# Shaping a minibinder against a putative viral tail protein

The target is a putative tail protein from a viral metagenome, and the sequence used here may be just one domain of it.

Target sequence: MASTLAQIRAGIATRLRTITGLRAYPYPVDNIAEVPAVVVATLSGDFLPVYSGAGWSGEARLVLLTGEATSEESWAALDVFLQAQGASSINAAFDGDTSLGLTDVSASIIRFENAGRREVGDPPTFLVGADFILRIEQGG

The starting point was a 65-residue minibinder: MSPEEVAAEGLRLVEGMRSLEEGERAIGRLLPANPSEDEPEVSDAIFVLAMTELEERLAREARAS

Co-folded model of the target and the binder:
């Protein structure tokens, strides 16, 4: 019937895994062992009326980490993931298939935010990454 | 651990959870630490199984309150 939030999260991770060398998790992970990696972090949105198929419309925040901030390779990788097109483009991973493998879902990247250096962990380590905002429509 | 054992542990973990966020974090500690990380489709199936049970239970509890 209607796709669950967990199915939506798993579908997002599956699209991201079409990028070779990128680990994707449908859930937040406390300790990422290998980079580059992306997690599906927060979901937010509005519920649709019950008589219209009972779904939601909103956004998912995808958190990409490419590696240590002291590594030139980490910064070069970030630039490639941020491109609008290409085999390693996170945006392009959703362009070819917006369904997430589900019958009632449409999703596409609408922007990225906070690209660059970030502190992660305790004690903090400086990593390179970006947040991608995925627009999700479920229903109908 | 076998995929079946990991699935059983995931289901057990979510029984005590009070929010989807708690469940996601608990599963996020369980799955990456197991051999199933080399089989992401299996790992995702376990995530979906456990979290769907949690989603349904929380929905039932919300209606009963």
């Amino acid at each position: 019937m209607a796709s669950t939030l967990a199915q939506i999260r798993a579908g997002i991770a599956t699209r991201l895994r079409t990028i070779t060398g990128l680990r994707a998790y449908p859930y937040p992970v406390d300790n990422i062992a290998e980079v580059p990696a992306v997690v599906v972090a927060t979901l937010s949105g509005d519920f649709l009326p019950v008589y219209s198929g009972a779904g939601w419309s909103g956004e998912a925040r995808l958190v990409l980490l490419t590696g240590e901030a002291t590594s030139e390779e980490s910064w070069a990788a970030l630039d490639v993931f941020l491109q609008a097109q290409g085999a390693s483009s996170i945006n392009a991973a959703f362009d070819g298939d917006t369904s997430l493998g589900l019958t009632d879902v449409s999703a596409s990247i609408i922007r990225f935010e906070n690209a660059g250096r970030r502190e992660v962990g305790d004690p903090p380590t400086f990593l390179v990454g970006a947040d991608f905002i995925l627009r999700i429509e479920q229903g109908g | 651990m076998s995929p079946e054992e990991v699935a059983a542990e995931g289901l057990r973990l979510v029984e005590g959870m009070r929010s989807l966020e708690e469940g996601e974090r608990a599963i996020g500690r369980l799955l990456p630490a197991n051999p199933s990380e080399d089989e992401p489709e299996v790992s995702d199936a376990i995530f979906v199984l456990a979290m769907t049970e949690l989603e349904e239970r929380l929905a039932r509890e919300a209606r009963a309150s």

The site combines a helix, including target residues Ala6, Arg9 and Arg17, with a strand and loop running from Arg23 to Asp30. The binder faced it with its second and third helices and the loop between them. All structures and outcomes here are model predictions, untested by experiment.

## 1. Glu24Arg/Glu55Arg

This pair was predicted to weaken binding sharply. In the starting design, binder Glu24 on helix 2 formed a salt bridge with target Arg9, while Glu55 on helix 3 grazed target Thr4, Leu5 and Ala6. The variant had no reliable placement. Arginine facing Arg9 could turn attraction into repulsion, though either substitution may have been responsible.

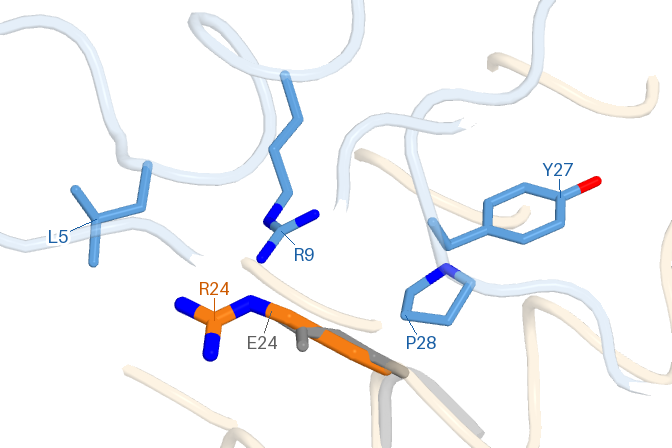
Glu24Arg overlaid on the earlier pose near target Arg9 and Tyr27, with the old side chain gray, the new one orange and target residues blue. In every panel, a dashed line is a polar contact in that particular model; the text counts only contacts that most of the models share.

## 2. Phe47His

Computed binding fell steeply. Binder Phe47, on helix 3, had nestled against target Ala6, Arg9, Pro26 and Tyr27, and with histidine the model could not settle on a complex. A smaller, more polar ring probably suits this largely nonpolar pocket poorly.

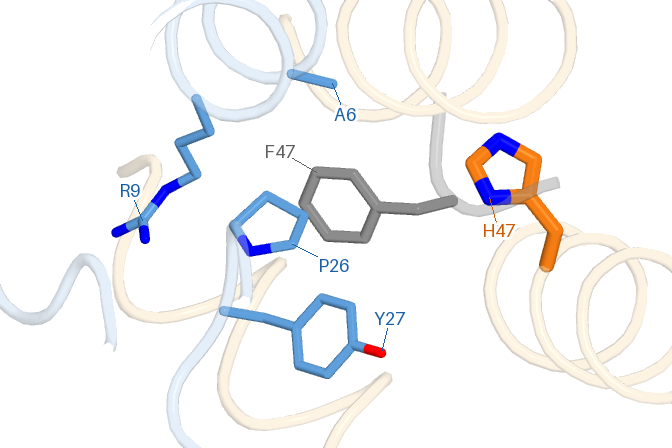
Phe47His overlaid on the earlier pose among target Ala6, Arg9, Pro26 and Tyr27.

## 3. Val48Leu

Leucine here was predicted to be strongly deleterious. Binder Val48 had rested against Ala6 and Gln7 on the target helix, and the variant lacked a dependable pose. Both side chains are hydrophobic, so shape is the likelier problem: closely packed helices may leave no room for leucine's longer reach.

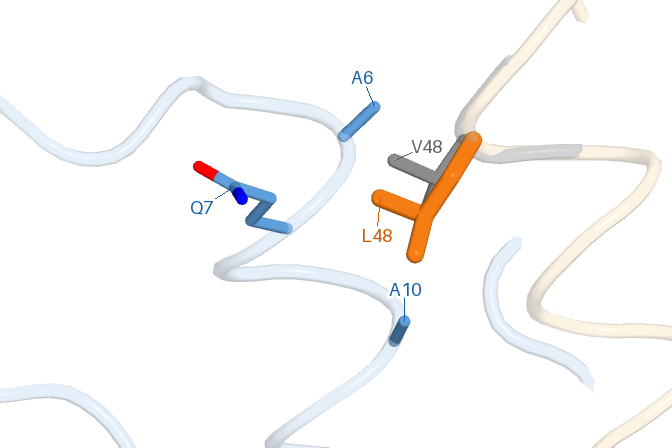
Val48Leu overlaid on the earlier pose beside target Ala6, Gln7 and Ala10.

## 4. Glu37Tyr/Glu55Met

Computed binding went down. Glu37, in the binder loop, had formed a salt bridge with target Arg23 and both packed against and hydrogen-bonded to Tyr25. Tyrosine made no lasting contact, and Met55 only brushed target Thr4.

New packing appeared elsewhere, with binder Ile27, Pro32 and Met51 meeting target Tyr27, Tyr25 and Ala6 respectively. It apparently did not compensate for the loop's lost hold, although Met55 may also have contributed.

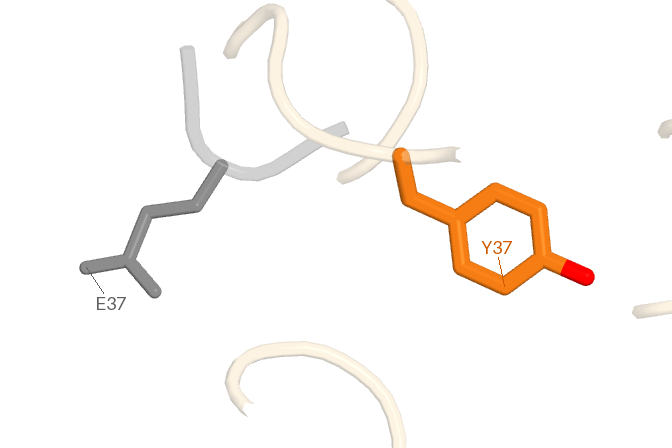
Glu37Tyr, with the old binder overlaid on the new pose and no target residue near enough to draw.

## 5. Glu37Asp/Phe47Glu

Together these were predicted to weaken binding greatly, leaving no trustworthy pose. Aspartate shortened the binder side chain that reached target Arg23 and Tyr25, while glutamate put a charge where Phe47 had packed. Burying that charge is probably costly, but the effects cannot be separated.

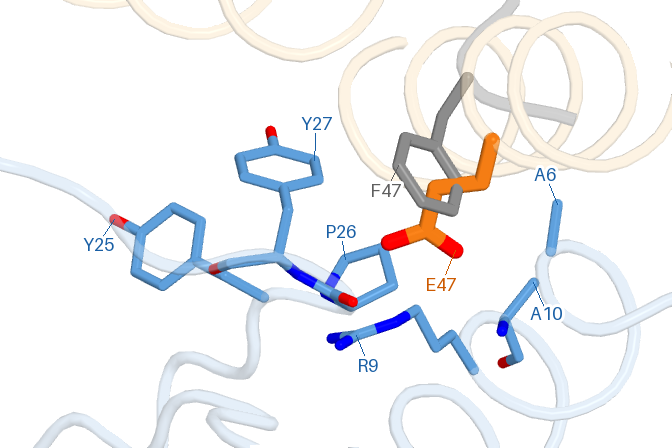
Phe47Glu overlaid on the earlier pose near target Ala6, Arg9, Pro26 and Tyr27.

## 6. Glu55Phe

Computed binding dropped heavily with this single substitution. Binder Glu55 had only skimmed target Thr4, Leu5 and Ala6, yet the variant could not be placed with confidence. Such light contacts hardly explain the loss, though a bulky ring may fit badly at the start of the target helix.

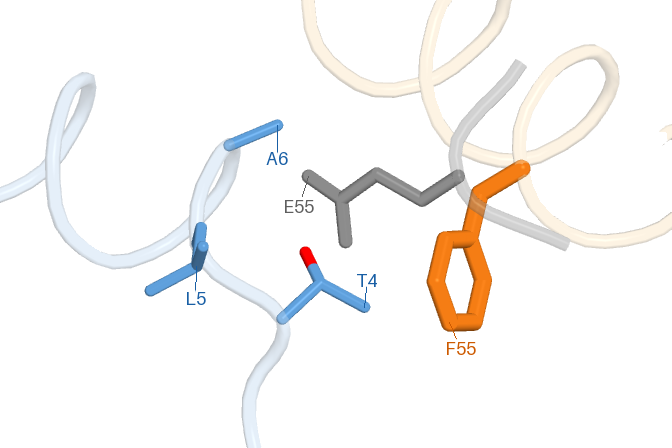
Glu55Phe beside target Thr4, Leu5 and Ala6.

## 7. Pro35Phe/Glu53Ala

This pair was predicted to strengthen binding, and it became the working design. Neither binder position, 35 in the loop or 53 on helix 3, touched the target consistently before or after. Binder Glu37 gained packing against target Arg23, while also coming close to the like-charged Glu34.

The benefit may be indirect, since removing proline frees the backbone and alanine favors helices. The contacts do not reveal which substitution mattered.

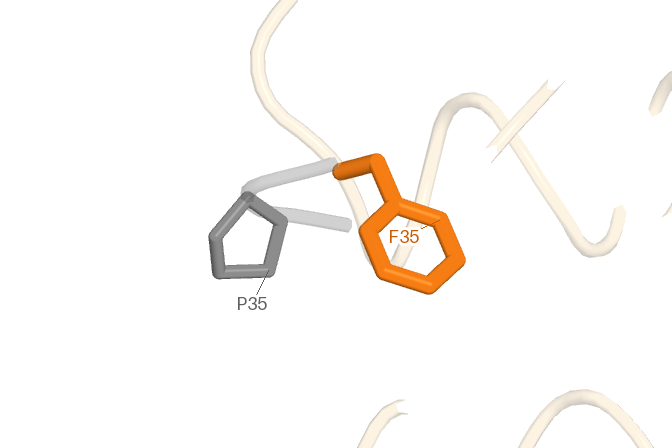
Pro35Phe, with no target residue near enough to draw.

## 8. Asp44Glu/Met51Ser

These helix 3 substitutions were predicted to be highly deleterious, and the binder's position became uncertain. Its Asp44 had formed a salt bridge with target Arg17, and Met51 had lightly touched Ala6. Glutamate keeps the charge but may be too long for the space. Serine, alternatively, could have cost nonpolar surface or helix stability.

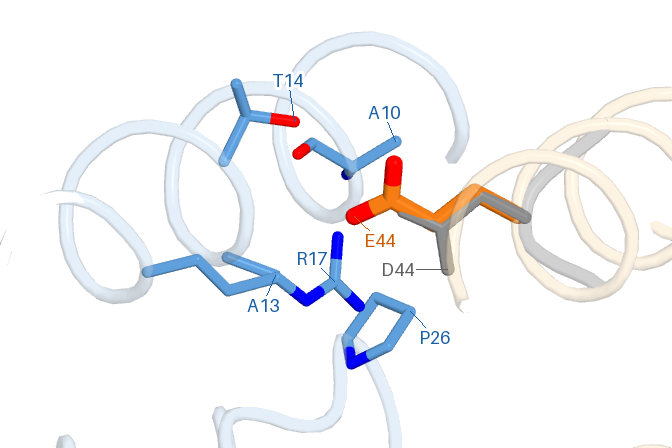
Asp44Glu overlaid on the earlier pose near target Ala10, Thr14 and Arg17.

## 9. Thr52Asn

Computed binding went far down. In the working design, Thr52 on helix 3 hydrogen-bonded to target Thr4, whereas the asparagine variant found no convincing pose. Asparagine can also hydrogen-bond, but its polar atoms sit farther out and it lacks threonine's methyl group, so it may not reproduce the fit.

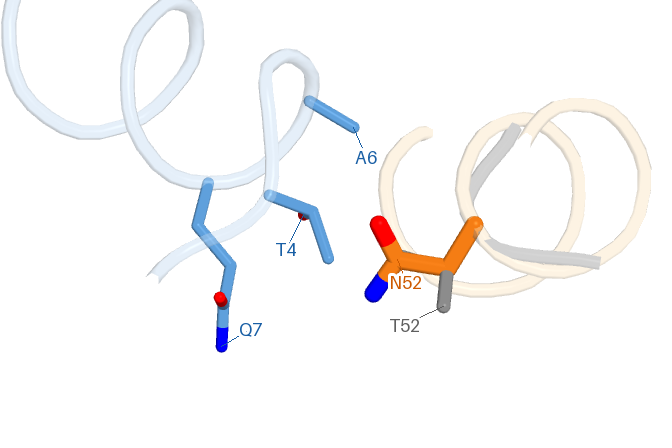
Thr52Asn overlaid on the earlier pose beside target Thr4, Ala6 and Gln7.

## 10. Leu31Tyr/Asp38Tyr

Adding these tyrosines was predicted to weaken binding severely. Binder Leu31, on helix 2, had leaned on target Tyr27, while Asp38 in the loop had no stable partner. No reliable complex emerged. A ring at 31 might crowd Tyr27, but a disturbed loop is also possible.

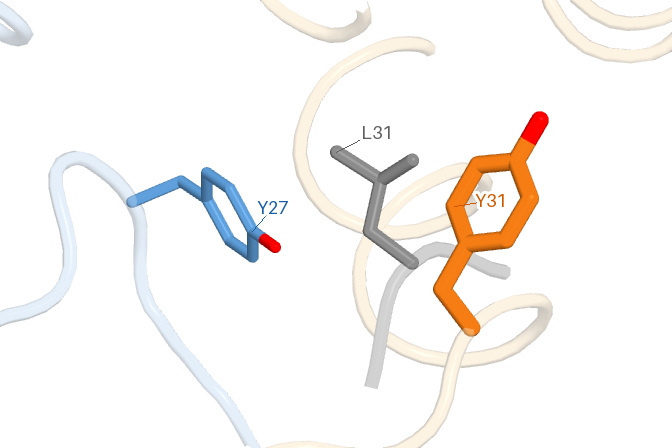
Leu31Tyr beside target Tyr27.

## 11. Arg29His/Glu37Asp

The predicted effect was strongly deleterious, with the pose left unresolved. Binder Arg29, on helix 2, had paired with target Asp30, and Glu37 had engaged Arg23 and Tyr25. Histidine is shorter and mostly uncharged, and aspartate has less reach, so both anchors may have loosened. Asp37 was never tried alone, leaving its share unknown.

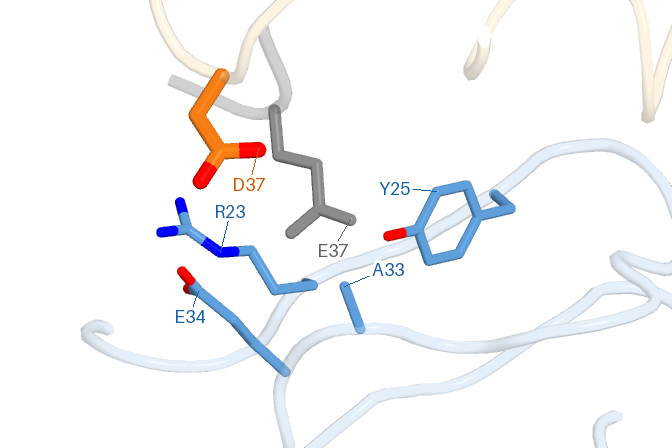
Glu37Asp overlaid on the earlier pose near target Arg23, Tyr25 and Glu34.

## 12. Glu24Met/Glu37Gln

This combination was predicted to be neutral, and the working design stayed as it was. Binder Met24 packed against target Arg9 in place of the salt bridge. Gln37 kept the packing on target Arg23 and Tyr25 and the hydrogen bond to Tyr25, shedding both the Arg23 salt bridge and the like-charge encounter with Glu34.

Neither acid therefore seems essential when its replacement still packs, although opposing effects could have cancelled.

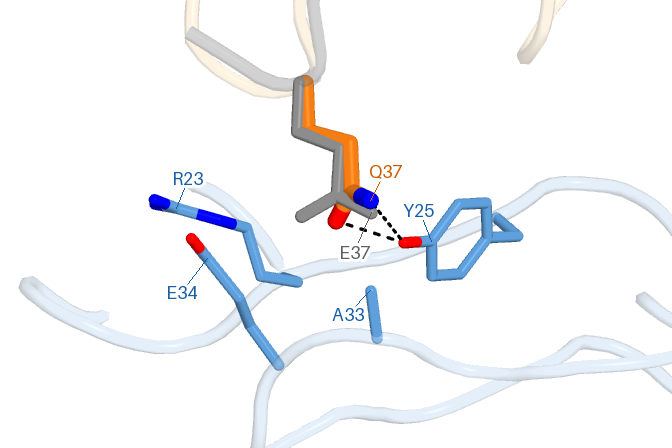
Glu37Gln near target Arg23, Tyr25 and Glu34.

## 13. Pro32Leu

Computed binding went up, and leucine was carried forward. In the working design, Pro32 on helix 2 had packed only against target Tyr27. Leu32 reached Tyr25 and Val29 as well. The longer hydrophobic side chain probably covers this aromatic and aliphatic patch more fully, and as the only substitution it can take the credit.

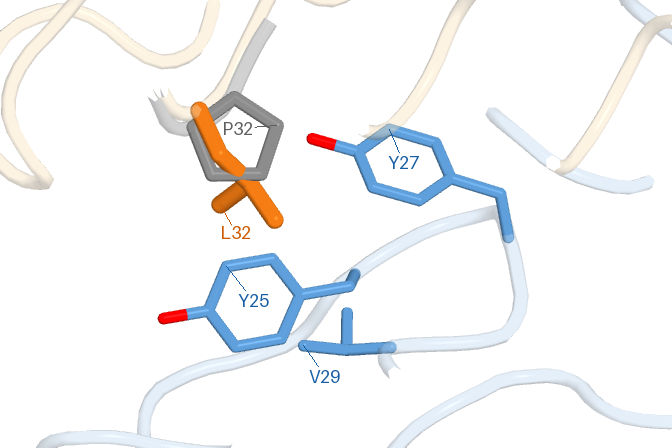
Pro32Leu beside target Tyr25, Tyr27 and Val29.

## 14. Asp44Trp

Tryptophan was predicted to weaken binding drastically, and no credible pose remained. Binder Asp44 had sat against target Ala10 while pairing with Arg17. The substitution removed the charge and added considerable bulk. Together with the earlier glutamate design, this suggests a tight space suited to a short acid.

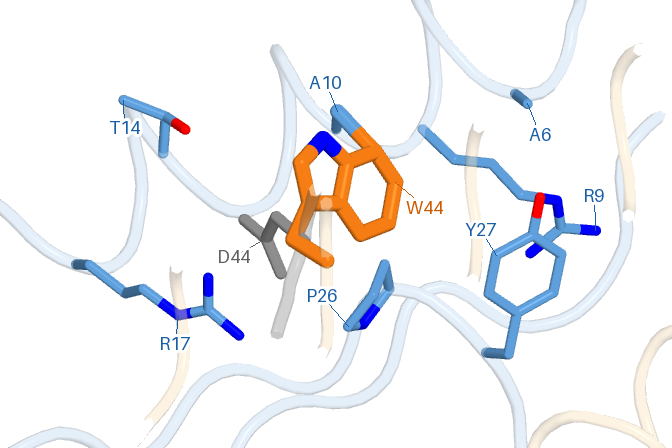
Asp44Trp near target Ala10, Thr14, Arg17 and Pro26.

## 15. Ser43Ala/Phe47Tyr

Computed binding declined sharply. On binder helix 3, Ser43 had just grazed target Tyr27, and alanine lost that touch. Tyr47 still packed against target Ala6, Arg9, Pro26 and Tyr27, so the contacts explain little. Burying its hydroxyl may be unfavorable, consistent with the other polar replacements of Phe47, but Ala43 could share the blame.

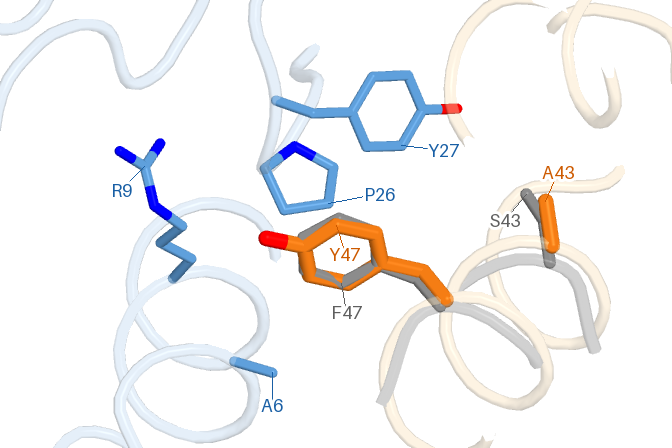
Ser43Ala/Phe47Tyr near target Ala6, Arg9, Pro26 and Tyr27.

## 16. Glu37Ile/Ser43His

This pair was predicted to be beneficial and joined the working design. Binder Glu37 had been packing and forming a salt bridge with target Arg23; isoleucine packed against both Arg23 and Tyr25. Binder Asp38 took over the salt bridge, albeit near the like-charged target Glu34.

Where Ser43 had scarcely reached target Tyr27, His43 hydrogen-bonded to it and packed against both it and Pro26. Binder Glu55 lost a hydrogen bond to the target's Ala6 backbone. Broader packing plausibly explains the gain, though neither substitution was isolated.

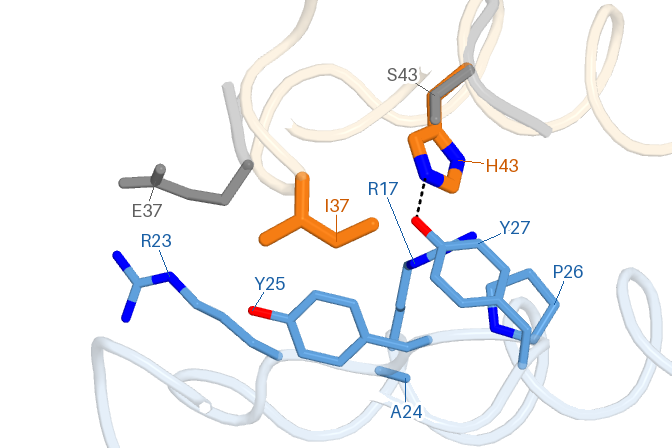
Glu37Ile/Ser43His near target Arg23, Tyr25, Pro26 and Tyr27.

## The best design

The best design carried Pro32Leu/Pro35Phe/Glu37Ile/Ser43His/Glu53Ala. It was predicted to bind far more strongly than the start, with a confidently modelled interface.

Final sequence: MSPEEVAAEGLRLVEGMRSLEEGERAIGRLLLANFSIDEPEVHDAIFVLAMTALEERLAREARAS

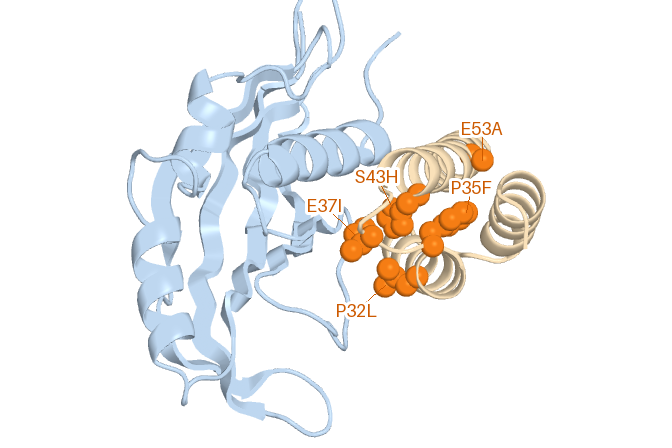
The whole final complex, with the target pale blue, the binder pale orange and side chains that differ from the start as orange spheres.

## What this target wants

The predictions favor phenylalanine at binder position 47, against target Ala6, Arg9, Pro26 and Tyr27. Along the target helix they favor compact side chains: Asp44 paired with Arg17, Val48 against Gln7 and Thr52 hydrogen-bonded to Thr4. Binder Pro40 also packs against Arg17, and Glu55 hydrogen-bonds to the Leu5 backbone.

The target's strand and loop appear to reward broader coverage, with leucine at binder position 32 and, as a pair, isoleucine at 37 and histidine at 43. In the final model, binder Glu24, Arg25 and Asp38 form salt bridges with target Arg9, Asp30 and Arg23 respectively, though packing may substitute for charge at 24.

The predictions argue against polar replacements at binder position 47, extra bulk at 44 or 48, asparagine at 52 and phenylalanine at 55. Arginine at 24 and aspartate or tyrosine at 37 also look risky, on the weaker evidence of paired substitutions.